Reshaping a nanobody against a bacterial response regulator

The starting design was a nanobody that sat across a mostly helical patch of a two-component system response regulator from Actinomycetes. All structures and outcomes here were computed, and none has been tested experimentally. Residues are numbered sequentially along each chain, not by an antibody scheme.

Target: MTALHRVADGGTAIDPEVVAQLFARTRPDNNLDRLSPRGRVVLALMAEGLGNTAVAERLVVTEGAVHKHIRNIFAKLGLAPTDRTDRRVAAVLHYLDDAQRRA

Starting design: QVQLQESGGGLVQAGGSLRLSCAASGSTSRINQGGWYRQAPGKQREFVAISVYGATDYAGSVKGRFTISRDNAKNTVYLQMNSLEPEDTAVYYCNVRASGRHYWGQGTQVTVSA

Folding the sequences together gives this model.
């Protein structure tokens, strides 16, 4: 099996359809751009490890408002409740992956 | 250990502009969060702007007029304030996070005259 892209034809190559499938499966849903500015800030603070109380204090809002932002983040990132995935962890991983690519 | 020096405040006429600066010294740690808050006499402190890595947000009353930015090489957080209004009059405080701790500036007065 050649795991790398086949464009070079002489060394290692990856099937272009496999590459496209990997991007589709591992590409962060660019839904981070769908987040409101407040939503992006909340997600960034979650990625810093702040709990809901600390986020609320930083933004001078209620914890209820923070909970609502977090639910909206999950919805816009397409993170449905499941028994196999922690949505908060998944959202933070999406954010960190996107931040590294944009850096 | 980290000390903040705020600057750029003062008296300006309505419609004018000011740029606030908040420079951190004492530590070599990079600033990864910066924020601005303000408090008018007799009122509660209110949120103005925050920058967390590449994400920013603003209070509704200042959106489109104020811009927060950071210069990590200078360990400085800025607030560009345009189209100032008399209700922007307040003491402005910066807050930064460095080395896992939050630091507050001493405050700088901004006064906007009609």
């Amino acid at each position: 099996m050649t795991a790398l892209h086949r464009v070079a034809d002489g060394g290692t190559a990856i099937d272009p359809e496999v590459v496209a499938q990997l991007f589709a499966r591992t590409r962060p849903d660019n839904n981070l751009d769908r987040l409101s500015p407040r939503g992006r800030v909340v997600l960034a603070l979650m990625a810093e490890g702040l709990g809901n109380t600390a986020v609320a204090e930083r933004l001078v809002v209620t914890e209820g408002a923070v909970h609502k932002h977090i639910r909206n983040i999950f919805a816009k990132l397409g993170l449905a409740p499941t028994d196999r995935t922690d949505r908060r962890v998944a959202a933070v991983l999406h954010y960190l992956d996107d931040a590294q690519r944009r850096a | 250990q980290v000390q903040l020096q705020e600057s750029g405040g003062g008296l300006v006429q309505a419609g004018g502009s000011l740029r606030l600066s908040c420079a951190a010294s004492g530590s070599t740690s990079r600033i990864n969060q910066g924020g601005w808050y303000r408090q008018a006499p007799g009122k509660q402190r209110e949120f103005v702007a925050i920058s967390v890595y590449g994400a920013t947000d603003y209070a509704g009353s200042v959106k489109g007029r104020f811009t927060i930015s950071r210069d990590n090489a200078k360990n400085t957080v800025y607030l560009q304030m345009n189209s100032l209004e008399p209700e922007d009059t307040a003491v402005y405080y910066c807050n930064v996070r460095a080395s896992g701790r939050h630091y507050w500036g001493q405050g700088t007065q901004v006064t906007v005259s009609a």

The binder's CDR2 lay along the target helix running from P37 to E48, while framework residues Y37 and F47 covered the target's L59 and V60. The binder also made polar contacts with three charged target residues: R38, E48 and R58. Each trial modified the current lead, initially this design.

Trial 1 was V52P/D57S. The binder's V52 rested on the target's A44 and L45, while D57 lay against P37 and V41 and formed a salt bridge with R38. Predicted binding worsened sharply, and no reliable pose emerged. Proline may have distorted CDR2, and serine cannot replace aspartate's charge.

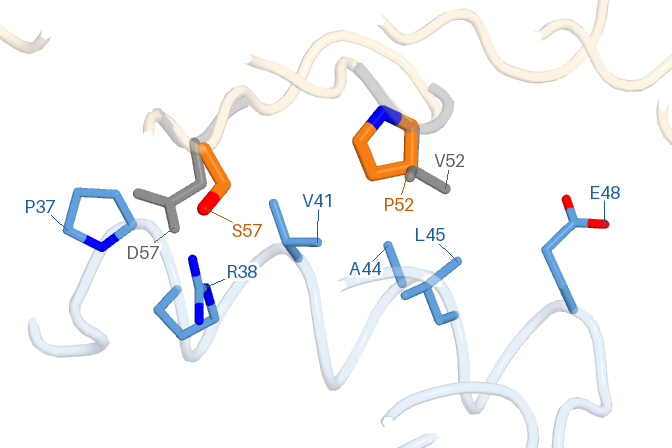
V52P/D57S overlaid on the lead's pose near target P37, R38, V41, A44 and L45, with old side chains gray, new ones orange and target residues blue. Only one of the repeated predictions is pictured each time, with dashes for its possible hydrogen bonds; only those that persist from model to model count as bonds in the text.

Trial 2, T56P/H102N, replaced a threonine that grazed the target's P37 and V41 and a histidine hydrogen-bonded to its R58. The computed verdict was severe impairment, with no dependable pose. Proline may have strained the loop, or asparagine offered R58 too little surface.

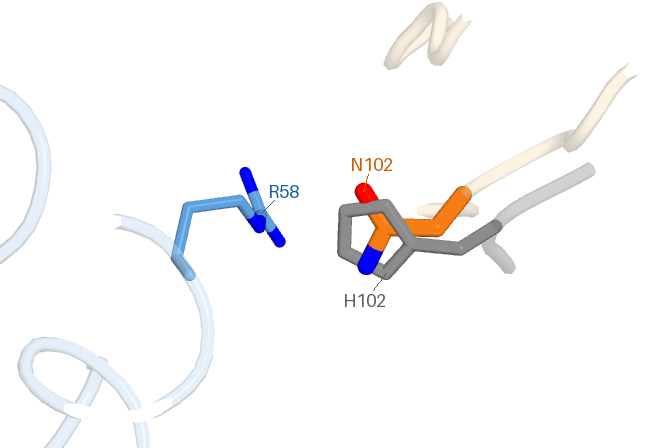
H102N beside target R58.

In trial 3, Q33R/Y58G, the outgoing glutamine hydrogen-bonded to the target's R58 and the tyrosine brushed its R38. Predicted binding declined steeply, leaving the pose uncertain. Arginine facing arginine plausibly caused repulsion, though glycine could also have loosened the fold.

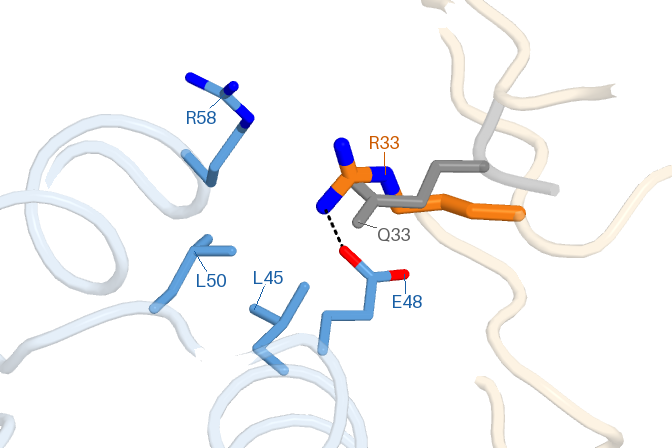
Q33R among target L45, E48, L50 and R58.

Trial 4 introduced Y53K/D57I. Y53 had packed against and hydrogen-bonded to the target's E48, and D57 had paired with its R38. Modelled binding fell far below the lead, without a credible pose. Lysine might seem suited to E48, but any benefit was apparently outweighed, perhaps by losing the R38 salt bridge.

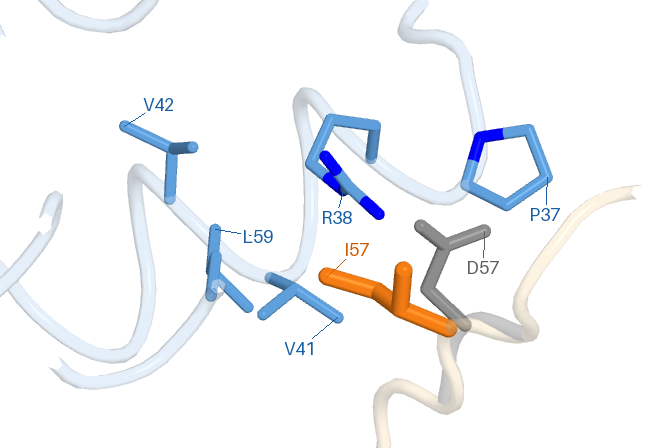
D57I overlaid on the lead's pose near target P37, R38 and V41.

Trial 5, N32E/A55P, changed an asparagine hydrogen-bonded to the target's E48 and an alanine tucked against its R40 and V41. The prediction was much poorer binding and no settled pose. Glutamate could have repelled E48, and proline could have bent CDR2.

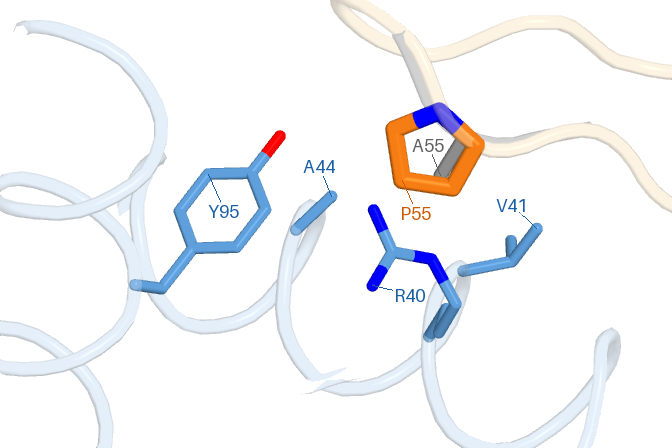
A55P beside target R40, V41, A44 and Y95.

Trial 6 combined G54L, at a position without steady target contact, with D57N, at the partner of the target's R38. Expected binding dropped heavily, and the pose was unresolved. Asparagine nearly matches aspartate in shape, which points to the missing charge, although leucine may have contributed.

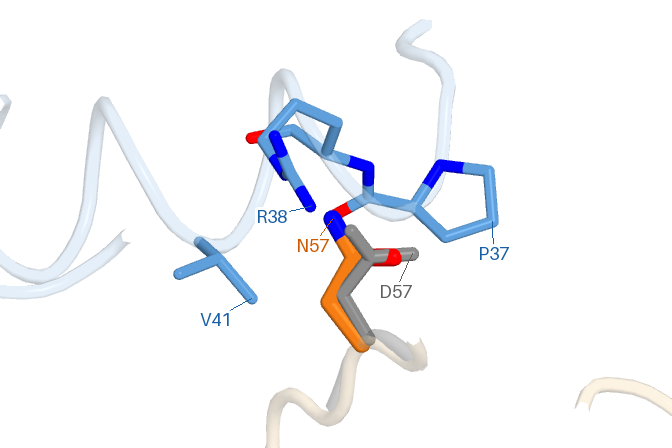
D57N overlaid on the lead's pose near target P37, R38 and V41.

Trial 7, Y53R/D57Y, again replaced the binder's contacts with the target's E48 and R38. Predicted binding was far worse, with no trustworthy pose. Tyrosine brought bulk without charge, probably a poor exchange beside R38.

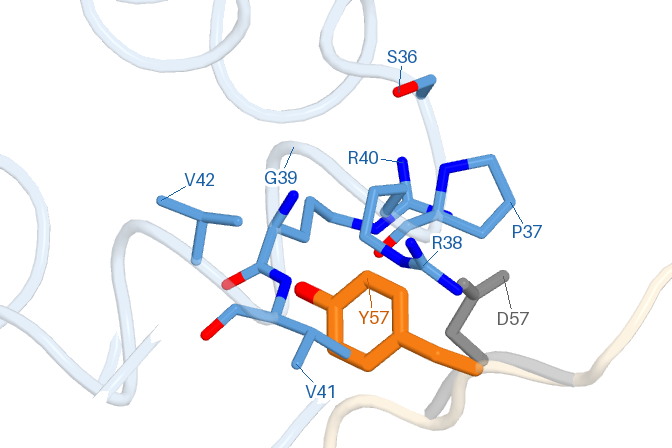
D57Y overlaid on the lead's pose along target residues S36 to V42.

Trial 8 put Y53H/D57M at the same two contacts. The computed result was another large loss and an uncertain pose. Keeping a ring at 53 and offering flexible methionine to the target's V41 apparently could not make up for the aspartate.

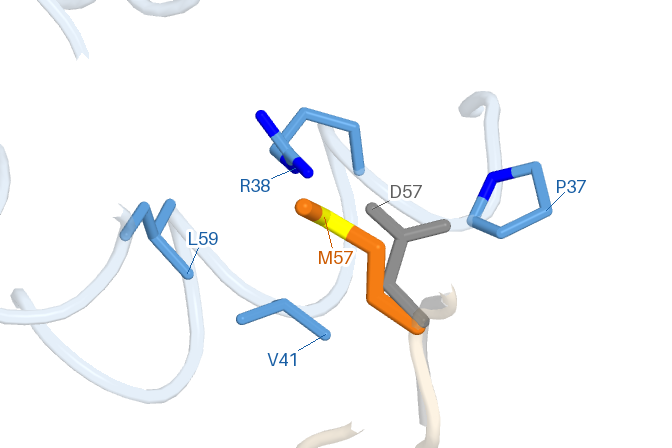
D57M overlaid on the lead's pose near target P37, R38, V41 and L59.

Trial 9 was I50P/Y53Q. I50 packed between the target's V41 and L59, and Y53 met its E48. Modelled binding deteriorated badly, leaving no reliable pose. Proline likely removed hydrophobic packing and disturbed the strand leading into CDR2.

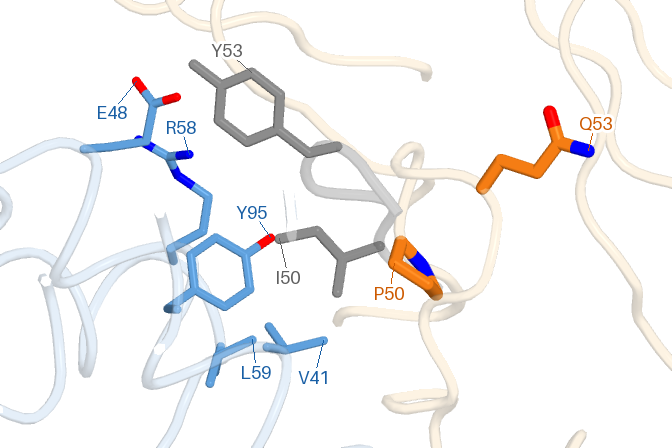
I50P/Y53Q overlaid on the lead's pose near target V41, E48, R58, L59 and Y95.

In trial 10, D57Y/Y58N, both outgoing residues met the target's R38, one through a salt bridge and the other only lightly. Predicted binding was again far weaker, with the pose in doubt. D57Y had now fared poorly with two different partners, adding to the suspicion that the aspartate mattered.

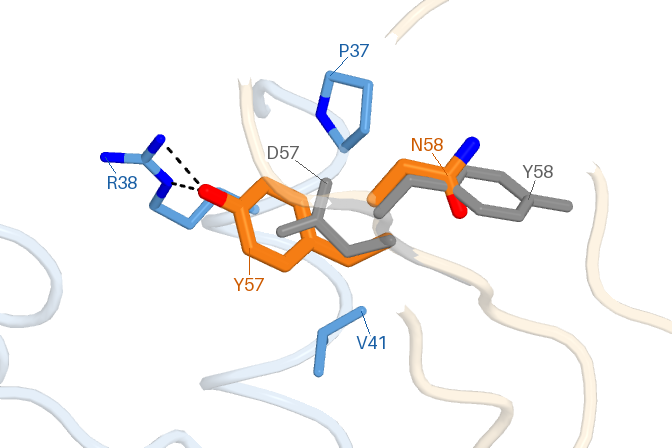
D57Y/Y58N beside target P37, R38 and V41.

Trial 11, V52N/T56Q, altered the valine on the target's A44 and L45 and the threonine skimming its P37 and V41. Expected binding fell sharply, and no convincing pose was found. A polar amide probably suited that hydrophobic surface poorly.

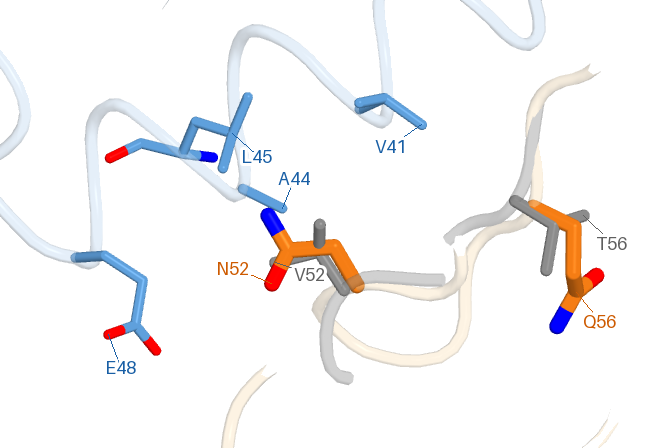
V52N/T56Q overlaid on the lead's pose near target V41, A44, L45 and E48.

Trial 12 introduced N32S/G54T. N32 hydrogen-bonded to the target's E48, while G54 had no regular contact. Predicted binding improved, and this became the current lead. S32 kept the bond and T54 still made no steady contact. The binder's R97 gained a hydrogen bond to the E48 backbone, while H102 lost its bond to R58. The smaller serine may have let the loops settle around E48, but neither substitution was tested alone.

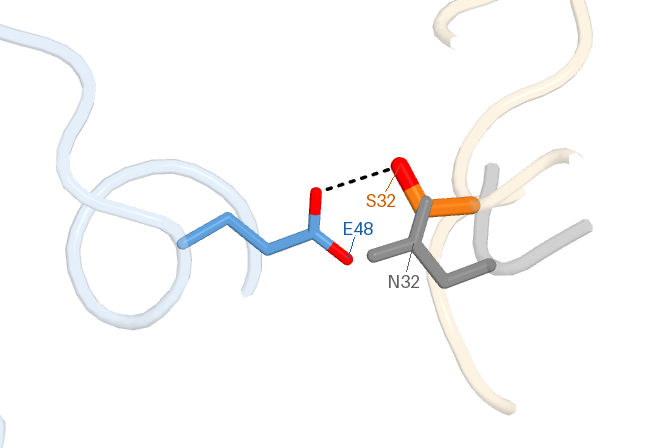
N32S beside target E48.

Trial 13 was Y53E/H102Y. In the current lead, Y53 leaned on the target's Y95 and H102 on its R58. The computed verdict was improvement, and both substitutions were kept. Y102 still packed against R58, where a larger ring may have served better. E53 sat near the like-charged E48, so the contacts do not readily explain the gain.

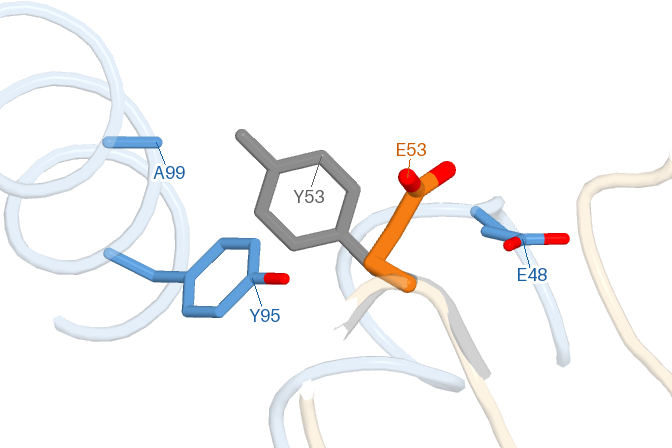
Y53E near target E48, Y95 and A99.

Trial 14 tried Q33I/S99G. Q33 now touched the target's L45 and hydrogen-bonded to its E48 and R58, while S99 had no steady contact. Predicted binding held about level, and the lead stayed. I33 packed on L45, E48 and L50, and the binder's Y37 traded a hydrogen bond to R58 for packing. Hydrophobic contact may have offset the lost polar bonds.

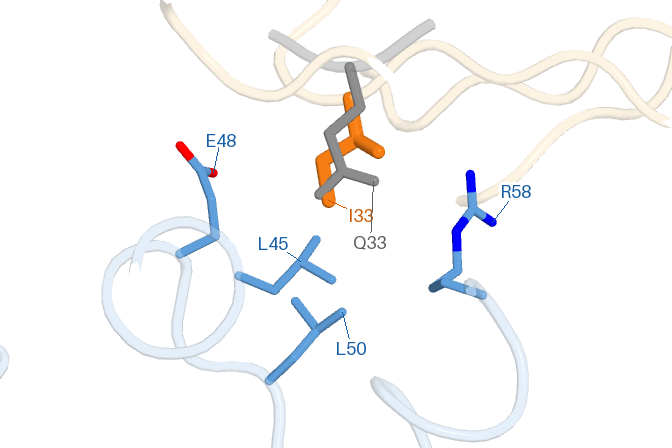
Q33I among target L45, E48, L50 and R58.

Trial 15, D57F/Y102E, replaced the aspartate paired with the target's R38 and the tyrosine against its R58. Modelled binding worsened drastically, with no dependable pose. Glutamate could in principle pair with R58, but losing both a salt bridge and an aromatic contact probably cost more.

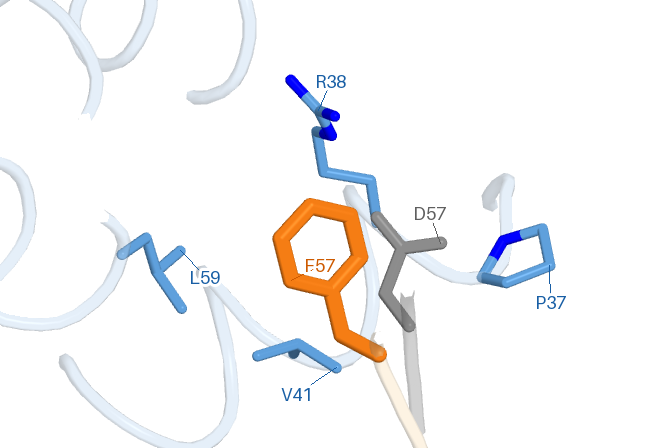
D57F beside target P37, R38, V41 and L59.

Trial 16 was Q33D/R97K. Q33 linked the target's E48 and R58, and R97 held E48 by a salt bridge and a bond to its backbone. Predicted binding improved, giving a new lead. D33 formed a salt bridge with R58, despite lying near E48, and K97 kept the E48 salt bridge. The binder's I50 and N95 gained contacts with R58, and Y102 replaced S32 in hydrogen-bonding to E48. Giving each target charge an opposite partner plausibly helped.

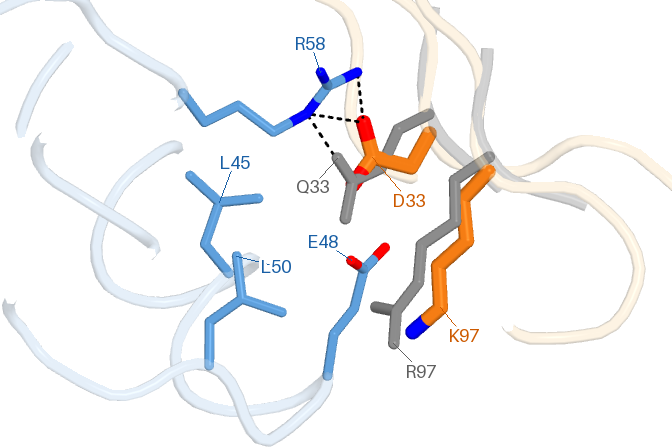
Q33D/R97K among target L45, E48, L50 and R58.

Trial 17, E53G/A98V, changed a glutamate that only grazed the target's Y95 and an alanine without steady contact. Expected binding improved, and the pair was carried forward. Neither new residue added a contact, but D33 shifted from E48 toward R58, I50 reached L45, and S32 took back the E48 bond from Y102. Removing an acid near E48 may have helped, though an indirect effect of valine is also possible.

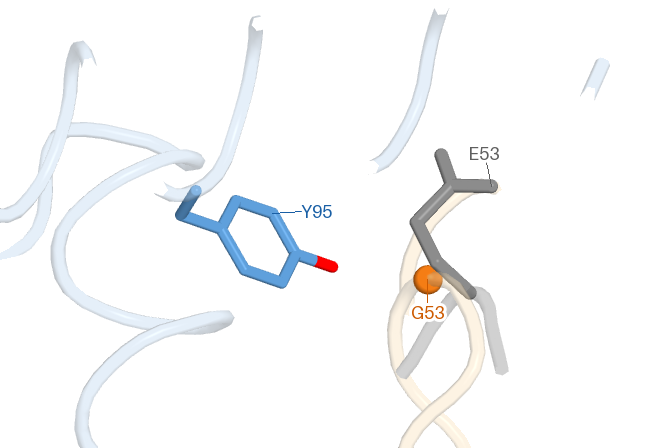
E53G near target Y95.

Trial 18 introduced D33S/G35P. D33 was salt-bridged to the target's R58, which G35 touched lightly. Predicted binding declined, so the lead stayed. P35 packed on R58, but S33 made only faint contact, and the binder lost hydrogen bonds from S32 and K97 to E48 and from Y37 to R58. The new packing apparently could not replace that polar network.

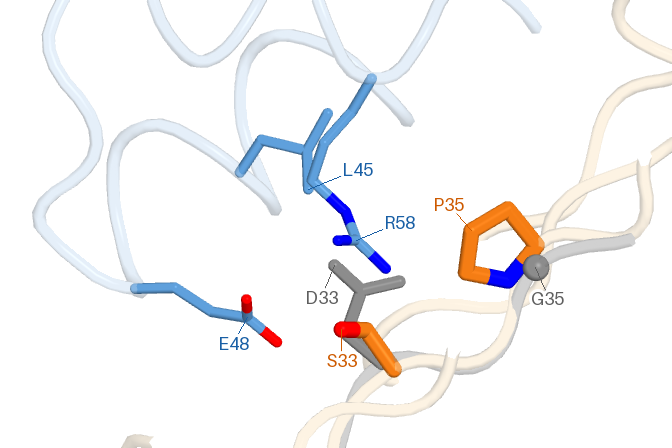
D33S/G35P near target L45, E48 and R58.

Trial 19, D33S/A55L, changed the same aspartate along with the alanine against the target's R40 and V41. Computed binding was far worse, and the lead stood. S33 and Y102 bonded to E48 while S32 let go. L55 touched only R40, and V52 and D57 lost contact with V41 and P37 respectively. Besides the missing salt bridge, leucine may have pushed CDR2 off the helix.

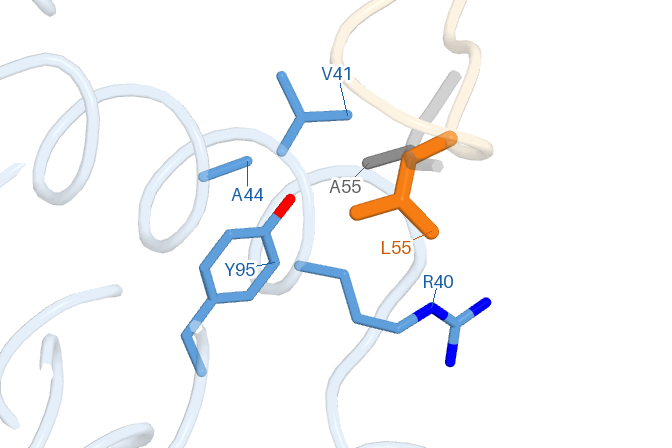
A55L beside target R40, V41, A44 and Y95.

The best design came from trial 17 and carried N32S/Q33D/Y53G/G54T/R97K/A98V/H102Y. Its predicted binding was far better than the start's, with a confidently modelled interface.

Final design: QVQLQESGGGLVQAGGSLRLSCAASGSTSRISDGGWYRQAPGKQREFVAISVGTATDYAGSVKGRFTISRDNAKNTVYLQMNSLEPEDTAVYYCNVKVSGRYYWGQGTQVTVSA

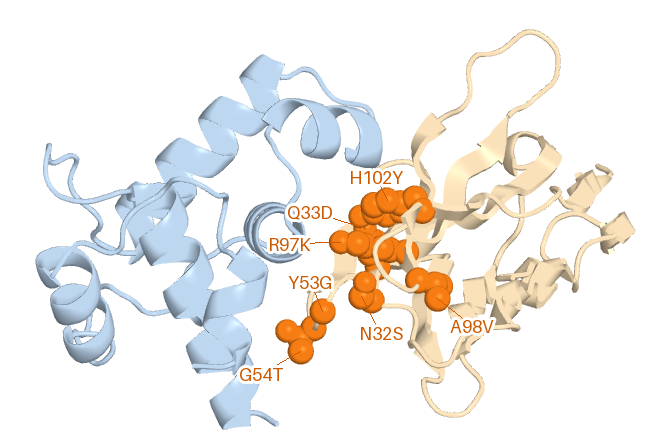
The final complex, with the target pale blue, the binder pale orange and side chains that differ from the start as orange spheres.

For this target, the predictions favor matching three charges around a hydrophobic center. The binder's D57 pairs with the target's R38, and every variant replacing it fared far worse. The target's R58 is well served by D33, supported by Y37, N95 and an aromatic residue at 102. Its E48 takes a positive partner at 97 and a small hydrogen-bond donor at 32. Between them, the binder's hydrophobic F47, I50 and V52 cover the target's V41, A44, L45, L59 and V60, with a small alanine at 55 and no side chain needed at 53.

The predictions argue against proline in CDR2, bulk at 55, a polar residue at 52, an acid at 32, and arginine or serine in place of the acid at 33. Because substitutions always came in pairs, each of these preferences remains an inference.